Biochemist: One arginine on the target stands out at this site, because the antibody's heavy and light chains both reach it. The target is the SelB fourth winged-helix domain-containing protein from a Chloroflexota bacterium.
Target sequence: MRVSDGVAFTTDAYREMAERVSAHIRANGSVTLAEVRDILSTSRKYSQALLEHMDAERITRRVGDARVLRRG
Starting antibody, VH and VL: VH: QVQLQESGPGLVKPSETLSVTCTVSGGSIDLRKQDYGWIRQPPGKGLEWIGSIGEFGATIYNPSLKSRVTISVDTSKNQFSLKLSSVTAADTAVYYCARGKRVYDDSTGFIDGSFLFHWGQGTLVTVSS VL: DIQMTQSPSTLSASVGDSVTITCRASQSINNELAWYQQKPGKAPKLLIYKASSLQSGVPSRFSGSGSGTEFTLTISSLQPDDFATYYCQQDYGLFSTFGQGTKLEIK

The predicted pose of the binder on its target:
């Protein structure tokens, strides 16, 4: 699954990561990049690529240094 | 300890696909723990990063090459591979595989940067018309 | 993309000298910089990571410093084994990049 120019995740990995991030936002209202790192135990660059793709798919949107679910 | 060894075709014709395989010994490929990358060096020139594969099977490719590059892992053979399509003489280089350690950054709280602490010996691939 | 510029391109020195090689980033990379040594016909060897951390097995005469956009590798009391080419590498950005290299030659 290609999430941006030069970055790809497997489709199953993307879906699992996106659901875990979305679940965190539902429970806590928002997610920061640092919180994604903690949720997924991964690096800053992979966390950022995931969130940018979730924004592009209209799942999330930026609010300052955080993301919220776009449904709102 | 972990060792990396490249194997490749030596000679590739223009327009064909260059394929190099890195065999890991002395340990298992675990993309949850380390990144694995490809770097090339044209004869007499500097190092050029090609791309990496890491956590979640994520691949990151040099933008100048991205349309022609595929990096993959075969865990059953403990190997990771590079394919570079549509080659020209400009793709003649020594191809290195490398293993990167992820380093925790106390100031950001992230695992930032992956630094290549194990390298293979390199294999020369020549693209000749 | 983050560009890395090394200076000088070539450096001549004698055994026992101290030398400094500089690497400049086109934008801040915090401290996400590594230094590598490469001898002819050999793979690069990691010397310094995170700008200033010495890799295991590397002699203490190698040291790194800097943050943001400007970084230095210092080699004190040069030994014959130190005459090689040196590369910096950033891995702060999504796409990693190397400097163009500095060849350290015996005078």
């Amino acid at each position: 699954m290609r999430v941006s120019d030069g970055v790809a995740f497997t489709t199953d990995a993307y879906r699992e990561m996106a659901e875990r991030v979305s679940a965190h936002i539902r429970a806590n209202g928002s997610v920061t990049l640092a919180e994604v790192r903690d949720i997924l135990s991964t690096s800053r660059k992979y966390s950022q690529a995931l969130l940018e793709h979730m924004d592009a798919e209209r799942i999330t949107r930026r609010v300052g240094d955080a993301r919220v679910l776009r449904r709102g | 300890q972990v060792q990396l060894q490249e194997s490749g075709p030596g000679l590739v014709k223009p327009s064909e696909t260059l394929s190099v395989t890195c065999t890991v010994s002395g340990g298992s490929i675990d993309l949850r723990k380390q990144d694995y990358g490809w770097i090339r060096q044209p004869p007499g020139k500097g190092l050029e990063w090609i791309g990496s594969i890491g956590e979640f099977g994520a691949t990151i490719y040099n933008p100048s090459l991205k349309s022609r590059v595929t990096i993959s892992v075969d865990t059953s053979k403990n190997q990771f591979s590079l394919k570079l399509s549509s080659v020209t003489a400009a793709d003649t280089a020594v191809y290195y595989c490398a293993r990167g350690k992820r380093v925790y950054d106390d100031s950001t709280g992230f695992i930032d940067g992956s630094f290549l602490f194990h390298w293979g010996q390199g294999t020369l691939v020549t693209v000749s018309s | 993309d983050i560009q890395m510029t090394q200076s000088p391109s070539t450096l001549s020195a004698s055994v026992g000298d101290s030398v400094t090689i500089t690497c400049r980033a086109s934008q801040s990379i915090n401290n996400e910089l590594a230094w590598y040594q490469q001898k002819p016909g050999k793979a690069p060897k990691l010397l310094i990571y995170k700008a200033s951390s010495l890799q295991s097995g590397v002699p203490s005469r190698f040291s790194g410093s800097g943050s943001g956009t400007e970084f230095t590798l210092t080699i004190s009391s040069l030994q014959p084994d130190d005459f090689a080419t040196y590369y910096c590498q950033q891995d702060y950005g999504l796409f990693s990049t190397f400097g163009q290299g500095t060849k350290l030659e015996i005078k």
What surrounds that arginine?

Structural biologist: It is target Arg44. H:Asp112 forms a salt bridge with it, while H:Phe110 and L:Tyr92 lie against it. Next door, L:Asp91 pairs with target Lys45, and CDR-H2 covers target Tyr46 and the loop from Gly6 to Phe9. Numbering runs sequentially along each chain. Structures and binding changes alike are computed by a model that scores predicted interfaces; nothing here is measured.

Biochemist: Start in CDR-H2, with tyrosine in place of H:Ala58 and threonine in place of H:Ile60. Is this candidate affinity-enhancing, affinity-reducing or neutral?

Structural biologist: Affinity-reducing, by prediction, so the baseline stays. H:Ala58 touches target Phe9 and Tyr46, and H:Ile60 also meets Tyr46. The model cannot place the new side chains reliably. Tyrosine is probably too big for alanine's spot.

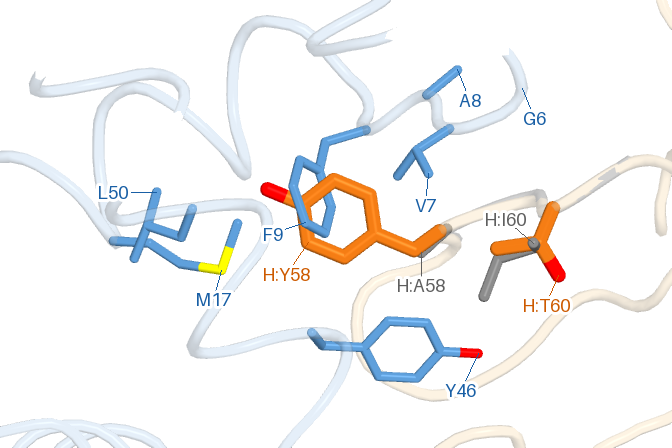
Tyrosine in place of H:Ala58 and threonine in place of H:Ile60, laid onto the earlier design's pose near target Phe9, Met17 and Tyr46; old side chains are gray, new ones orange and target residues blue. Here and below, any dashes link polar atoms that lie close in one sampled model; the text goes by what most predictions agree on, which may be fewer bonds.

Biochemist: In CDR-L3, arginine replaces L:Gly93 and tyrosine replaces L:Leu94. What is the expected affinity change?

Structural biologist: A decrease, and the baseline holds. L:Gly93 gives a backbone hydrogen bond to target Lys45, and L:Leu94 rests on target Val7. Neither replacement has a dependable modelled position. Arginine's positive charge near Lys45 is a likely problem.

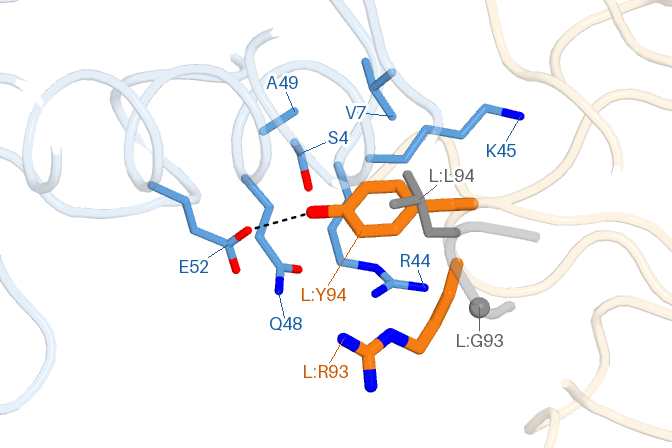
Arginine in place of L:Gly93 and tyrosine in place of L:Leu94, with target Val7, Lys45 and Glu52 among the residues drawn.

Biochemist: Next, valine in place of H:Ile60 with leucine in place of L:Tyr92. Tighter, looser or same?

Structural biologist: Looser, the model predicts, and the baseline is unchanged. H:Ile60 touches target Tyr46; L:Tyr92 lies on Arg44 and also bonds to it through its backbone. The variant's contacts are unresolved. Leucine lacks the aromatic ring that covers Arg44, which may matter.

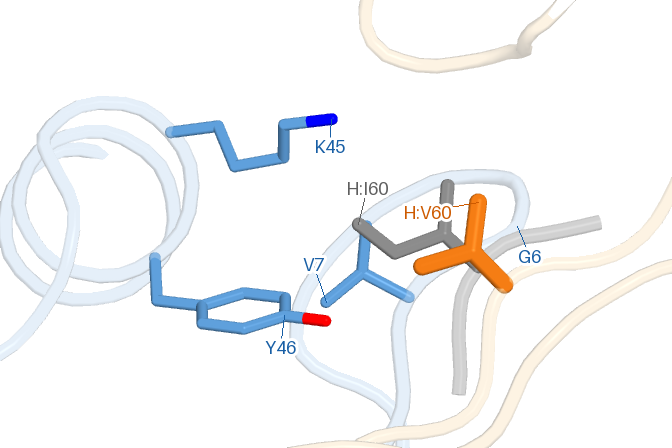
Valine in place of H:Ile60, with target Val7, Lys45 and Tyr46 among the residues drawn.

Biochemist: Take leucine in place of H:Tyr61 and tryptophan in place of L:Tyr92. Any binding benefit?

Structural biologist: Yes, a predicted benefit, and this candidate becomes the baseline. H:Leu61 keeps the backbone pairing with target Gly6, and L:Trp92 keeps both contacts with Arg44. H:Ile60 gains Lys45, while H:Phe56 loses Leu40 and L:Gly93 loses its bond to Lys45. Tryptophan's larger ring may cover Arg44 better, but the two mutations are not separated.

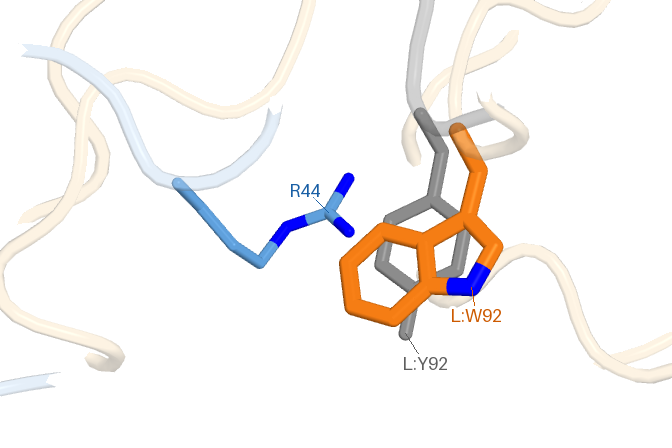
Tryptophan in place of L:Tyr92, beside target Arg44.

Biochemist: In CDR-H3, glutamate replaces H:Gly109 and glutamine replaces H:Asp112. How would you classify that?

Structural biologist: Affinity-reducing, by prediction; the baseline stays. H:Gly109 bonds to target Arg37 through its backbone, and H:Asp112 holds its salt bridge with Arg44. The new contacts are uncertain. Adding any side chain at glycine's position could disturb that backbone contact, though the pair cannot show which mutation costs more.

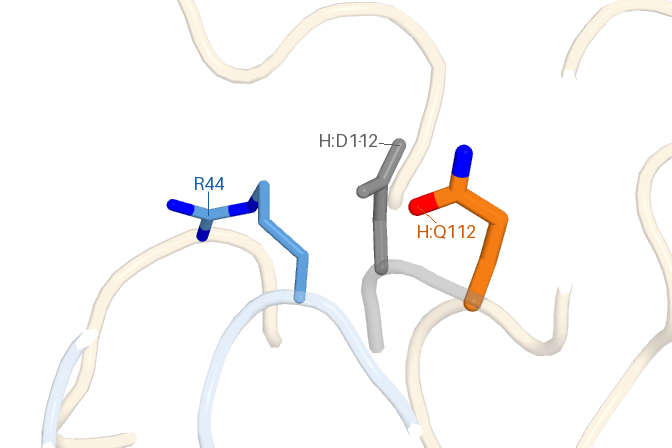
Glutamine in place of H:Asp112, beside target Arg44.

Biochemist: What change do you expect from arginine in place of H:Phe56 and aspartate in place of H:Phe110?

Structural biologist: A decrease, so the baseline remains. H:Phe56 sits against target Met17 and Thr42; H:Phe110 covers Leu33, Ala34, Arg37 and Arg44. No trustworthy placement emerges for the replacements. Both exchange a greasy ring for a charge, a poor match for the nonpolar part of these surfaces.

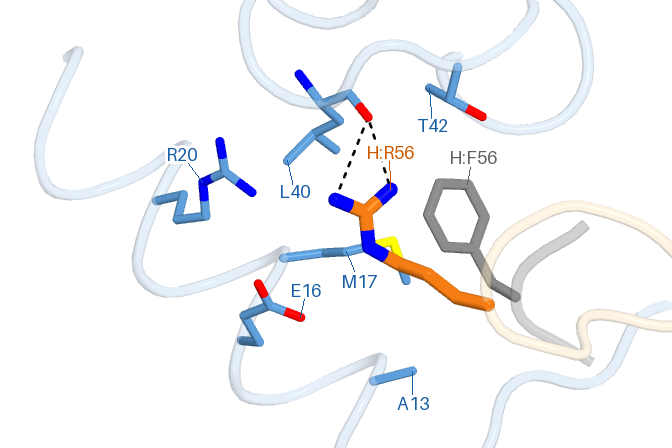
Arginine in place of H:Phe56, with target Met17, Leu40 and Thr42 among the residues drawn.

Biochemist: Give a verdict on isoleucine in place of H:Ala58 with phenylalanine in place of H:Ile111.

Structural biologist: Looser, in the prediction, and the baseline holds. Yet H:Ile58 keeps Phe9 and Tyr46 and adds Met17, while H:Phe111 keeps its contact with target Ser43 and its backbone pairing with Arg44. The listed contacts don't explain the loss.

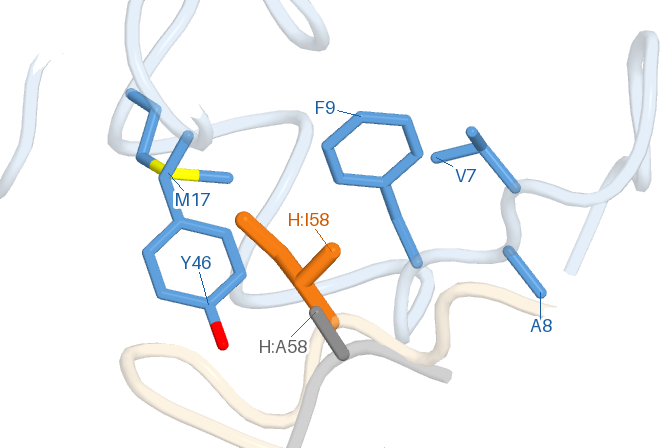
Isoleucine in place of H:Ala58, with target Phe9, Met17 and Tyr46 among the residues drawn.

Biochemist: Would proline in place of H:Ile60 and alanine in place of H:Gly109 bring any benefit?

Structural biologist: None; it is a large predicted liability, and the baseline is kept. H:Ile60 touches Val7, Lys45 and Tyr46, and H:Gly109 still makes its backbone bond to Arg37. The variant's arrangement is unclear. Proline's rigidity may disturb a strand whose neighbors, H:Thr59 and H:Leu61, pair with the target through their backbones.

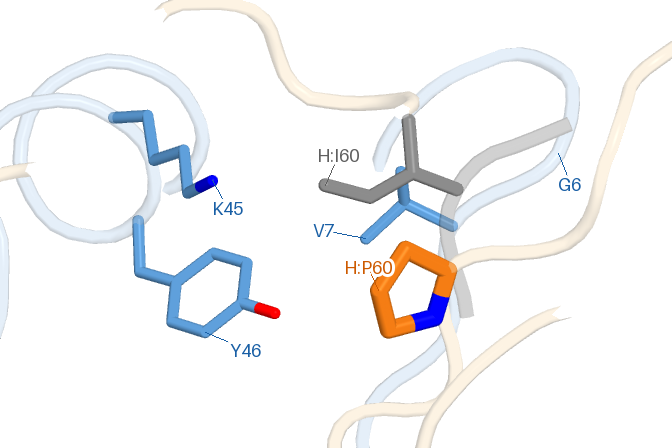
Proline in place of H:Ile60, with target Val7, Lys45 and Tyr46 among the residues drawn.

Biochemist: Now leucine in place of H:Glu55 and histidine in place of H:Leu61. Enhancing, reducing or neutral?

Structural biologist: Strongly affinity-reducing, by prediction; the baseline stands. H:Glu55 hydrogen-bonds to target Thr42 and touches Tyr46, while H:Leu61 pairs with Gly6 through its backbone. The model gives no firm replacement contacts. Leucine's side chain cannot hydrogen-bond to Thr42, which probably contributes.

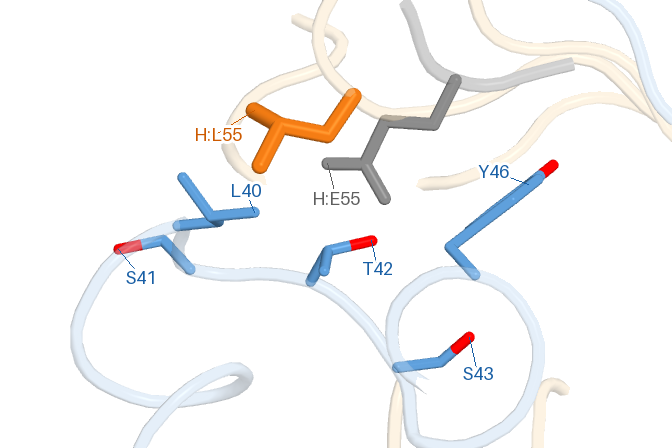
Leucine in place of H:Glu55, with target Thr42 and Tyr46 among the residues drawn.

Biochemist: And the expected change for tryptophan in place of H:Phe110 with arginine in place of L:Asp91?

Structural biologist: A large decrease, leaving the baseline as it was. H:Phe110 fills the patch around Leu33, Ala34, Arg37 and Arg44, and L:Asp91 forms a salt bridge with Lys45. The new pose is unreliable. Arginine at 91 would turn attraction to Lys45 into repulsion, a plausible cause.

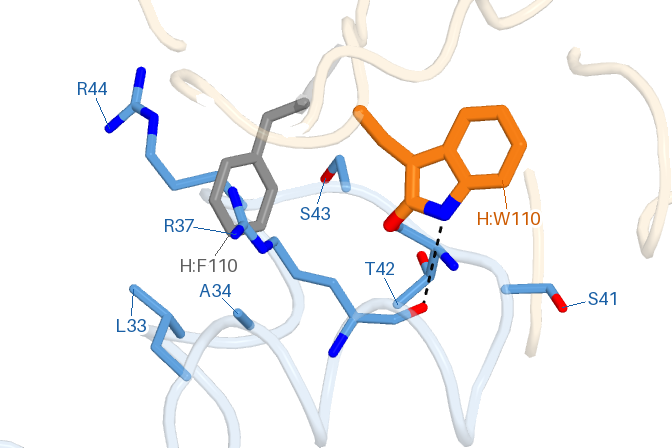
Tryptophan in place of H:Phe110, with target Leu33, Arg37 and Arg44 among the residues drawn.

Biochemist: Serine replaces H:Phe56 and arginine replaces H:Ala58. Tighter, looser or same?

Structural biologist: Much looser, by prediction, so nothing carries forward. H:Phe56 contacts Met17 and Thr42; H:Ala58 contacts Phe9 and Tyr46. What replaces those contacts is not clear. Serine is likely too small and polar to stand in for the phenylalanine ring.

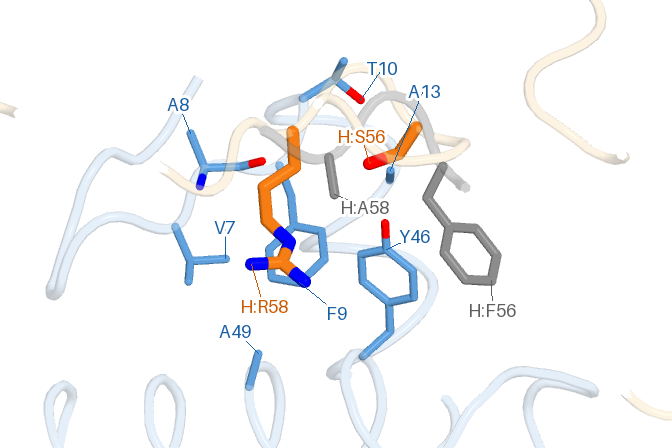
Serine in place of H:Phe56 and arginine in place of H:Ala58, laid onto the earlier design's pose, with target Phe9 and Tyr46 among the residues drawn.

Biochemist: Is there any benefit from phenylalanine in place of H:Leu61 and tryptophan in place of H:Asp112?

Structural biologist: None; the prediction is weaker binding, and the baseline stays. H:Leu61 has its backbone pairing with Gly6, and H:Asp112 its salt bridge with Arg44. The replacements' positions are doubtful. Tryptophan is bulky and brings no negative charge to Arg44, a reasonable suspect.

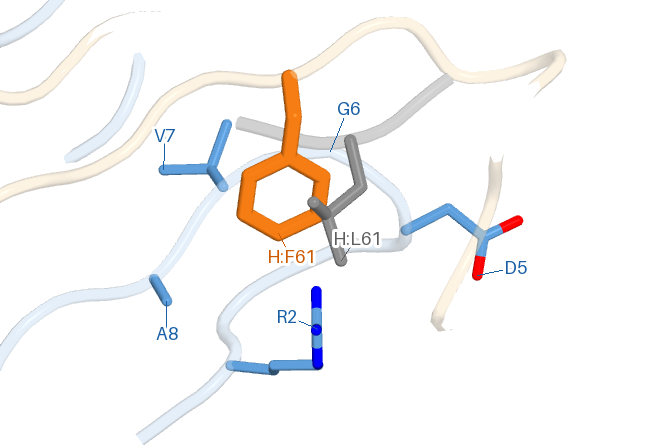
Phenylalanine in place of H:Leu61, with target Asp5, Gly6 and Val7 among the residues drawn.

Biochemist: Methionine replaces H:Arg102, which has no steady target contact, and threonine replaces H:Ile111. How do you classify it?

Structural biologist: Strongly affinity-enhancing, by prediction, and the new baseline. H:Met102 now rests on Lys45 and Tyr46, and H:Thr111 keeps Ser43 and the backbone pairing with Arg44. H:Asp35 in CDR-H1 gains a salt bridge with Lys45, and H:Phe56 gains Tyr46. Removing arginine's positive charge near Lys45 may help, though the mutations came together.

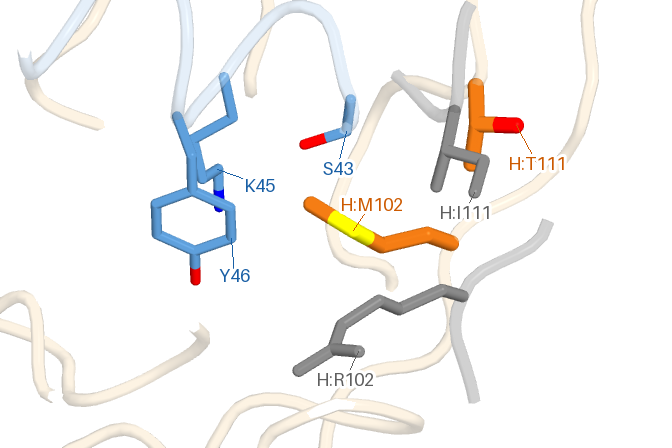
Methionine in place of H:Arg102 and threonine in place of H:Ile111, near target Ser43, Lys45 and Tyr46.

Biochemist: What is expected of tyrosine in place of H:Gly57 and leucine in place of H:Phe110?

Structural biologist: A decrease; the baseline is unchanged. H:Gly57 only grazes Ala8, Phe9 and Thr10, and H:Tyr57 settles on Thr10. H:Leu110 keeps Arg37 but loses Leu33, Ala34 and Arg44. Leucine probably covers too little of the patch that phenylalanine fills.

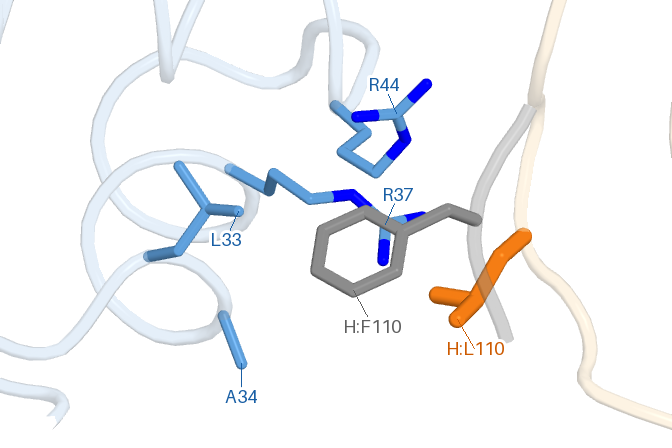
Leucine in place of H:Phe110, near target Leu33, Ala34, Arg37 and Arg44.

Biochemist: Your verdict on valine in place of H:Thr111 with lysine in place of L:Leu94?

Structural biologist: Much looser, in the prediction, so the baseline remains. H:Thr111 touches Ser43 and pairs with Arg44 by backbone; L:Leu94 covers Val7, Ala49 and Glu52. The variant's contacts can't be trusted. Lysine's charge probably suits Val7 and Ala49 poorly, even with Glu52 nearby.

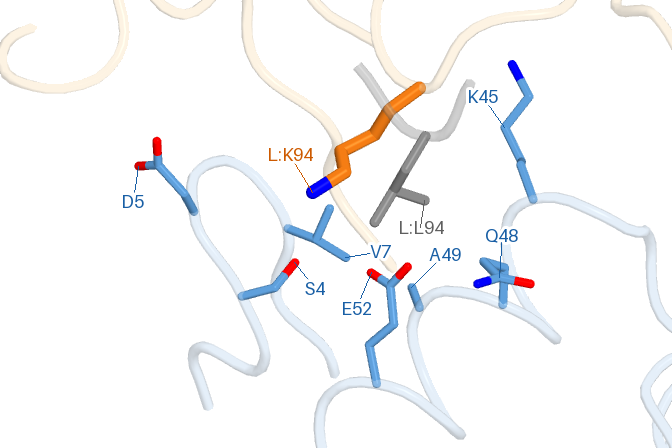
Lysine in place of L:Leu94, with target Val7, Ala49 and Glu52 among the residues drawn.

Biochemist: Does leucine in place of H:Ile60, with glutamine in place of H:Asp112, offer any benefit?

Structural biologist: Yes, a large predicted benefit, and it becomes the baseline. H:Leu60 moves from Lys45 to Val7. H:Gln112 trades the salt bridge for side-chain hydrogen bonds to Arg44, Gln48 and the backbone of Lys45. H:Lys66 gains Ser4 and L:Phe95 gains Val7, while L:Trp92 loses its backbone bond to Arg44 and L:Leu94 loses Val7. Glutamine's ability to bond with several partners may outweigh the lost charge, but the leucine came with it.

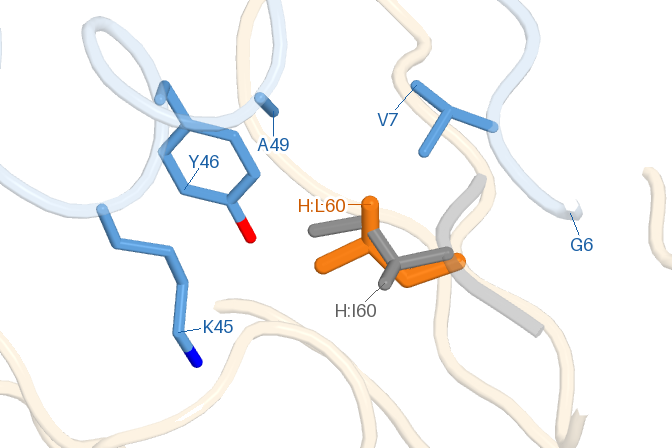
Leucine in place of H:Ile60, with target Val7, Lys45 and Tyr46 among the residues drawn.

Biochemist: So which design finishes best?

Structural biologist: That last candidate, predicted to bind far better than the starting antibody.
Final antibody, VH and VL: VH: QVQLQESGPGLVKPSETLSVTCTVSGGSIDLRKQDYGWIRQPPGKGLEWIGSIGEFGATLLNPSLKSRVTISVDTSKNQFSLKLSSVTAADTAVYYCARGKMVYDDSTGFTQGSFLFHWGQGTLVTVSS VL: DIQMTQSPSTLSASVGDSVTITCRASQSINNELAWYQQKPGKAPKLLIYKASSLQSGVPSRFSGSGSGTEFTLTISSLQPDDFATYYCQQDWGLFSTFGQGTKLEIK

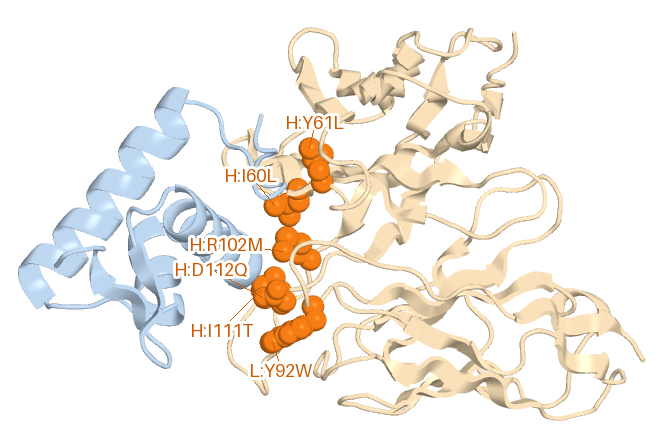
The whole final complex, with the target pale blue, the binder pale orange and the side chains that differ from the start shown as orange spheres.

Biochemist: What does this target want from a binder?

Structural biologist: Around Arg44, the predictions favor phenylalanine at H:110, a broad aromatic at L:92, and glutamine at H:112. That glutamine lost alongside glutamate at H:109, so its value may depend on context. Near Lys45, they favor acids at L:91 and H:35 and an uncharged, greasy H:102; added positive charge looks risky.

In CDR-H2, they favor phenylalanine at H:56, small alanine at H:58, leucine at H:60 and H:61, and glutamate at H:55 for Thr42. Every larger residue tried at H:58 loses, as do threonine, valine and proline at H:60. Keep glycine at H:109, threonine at H:111 and leucine at L:94. Most mutations came in pairs, so these are leanings, not isolated effects.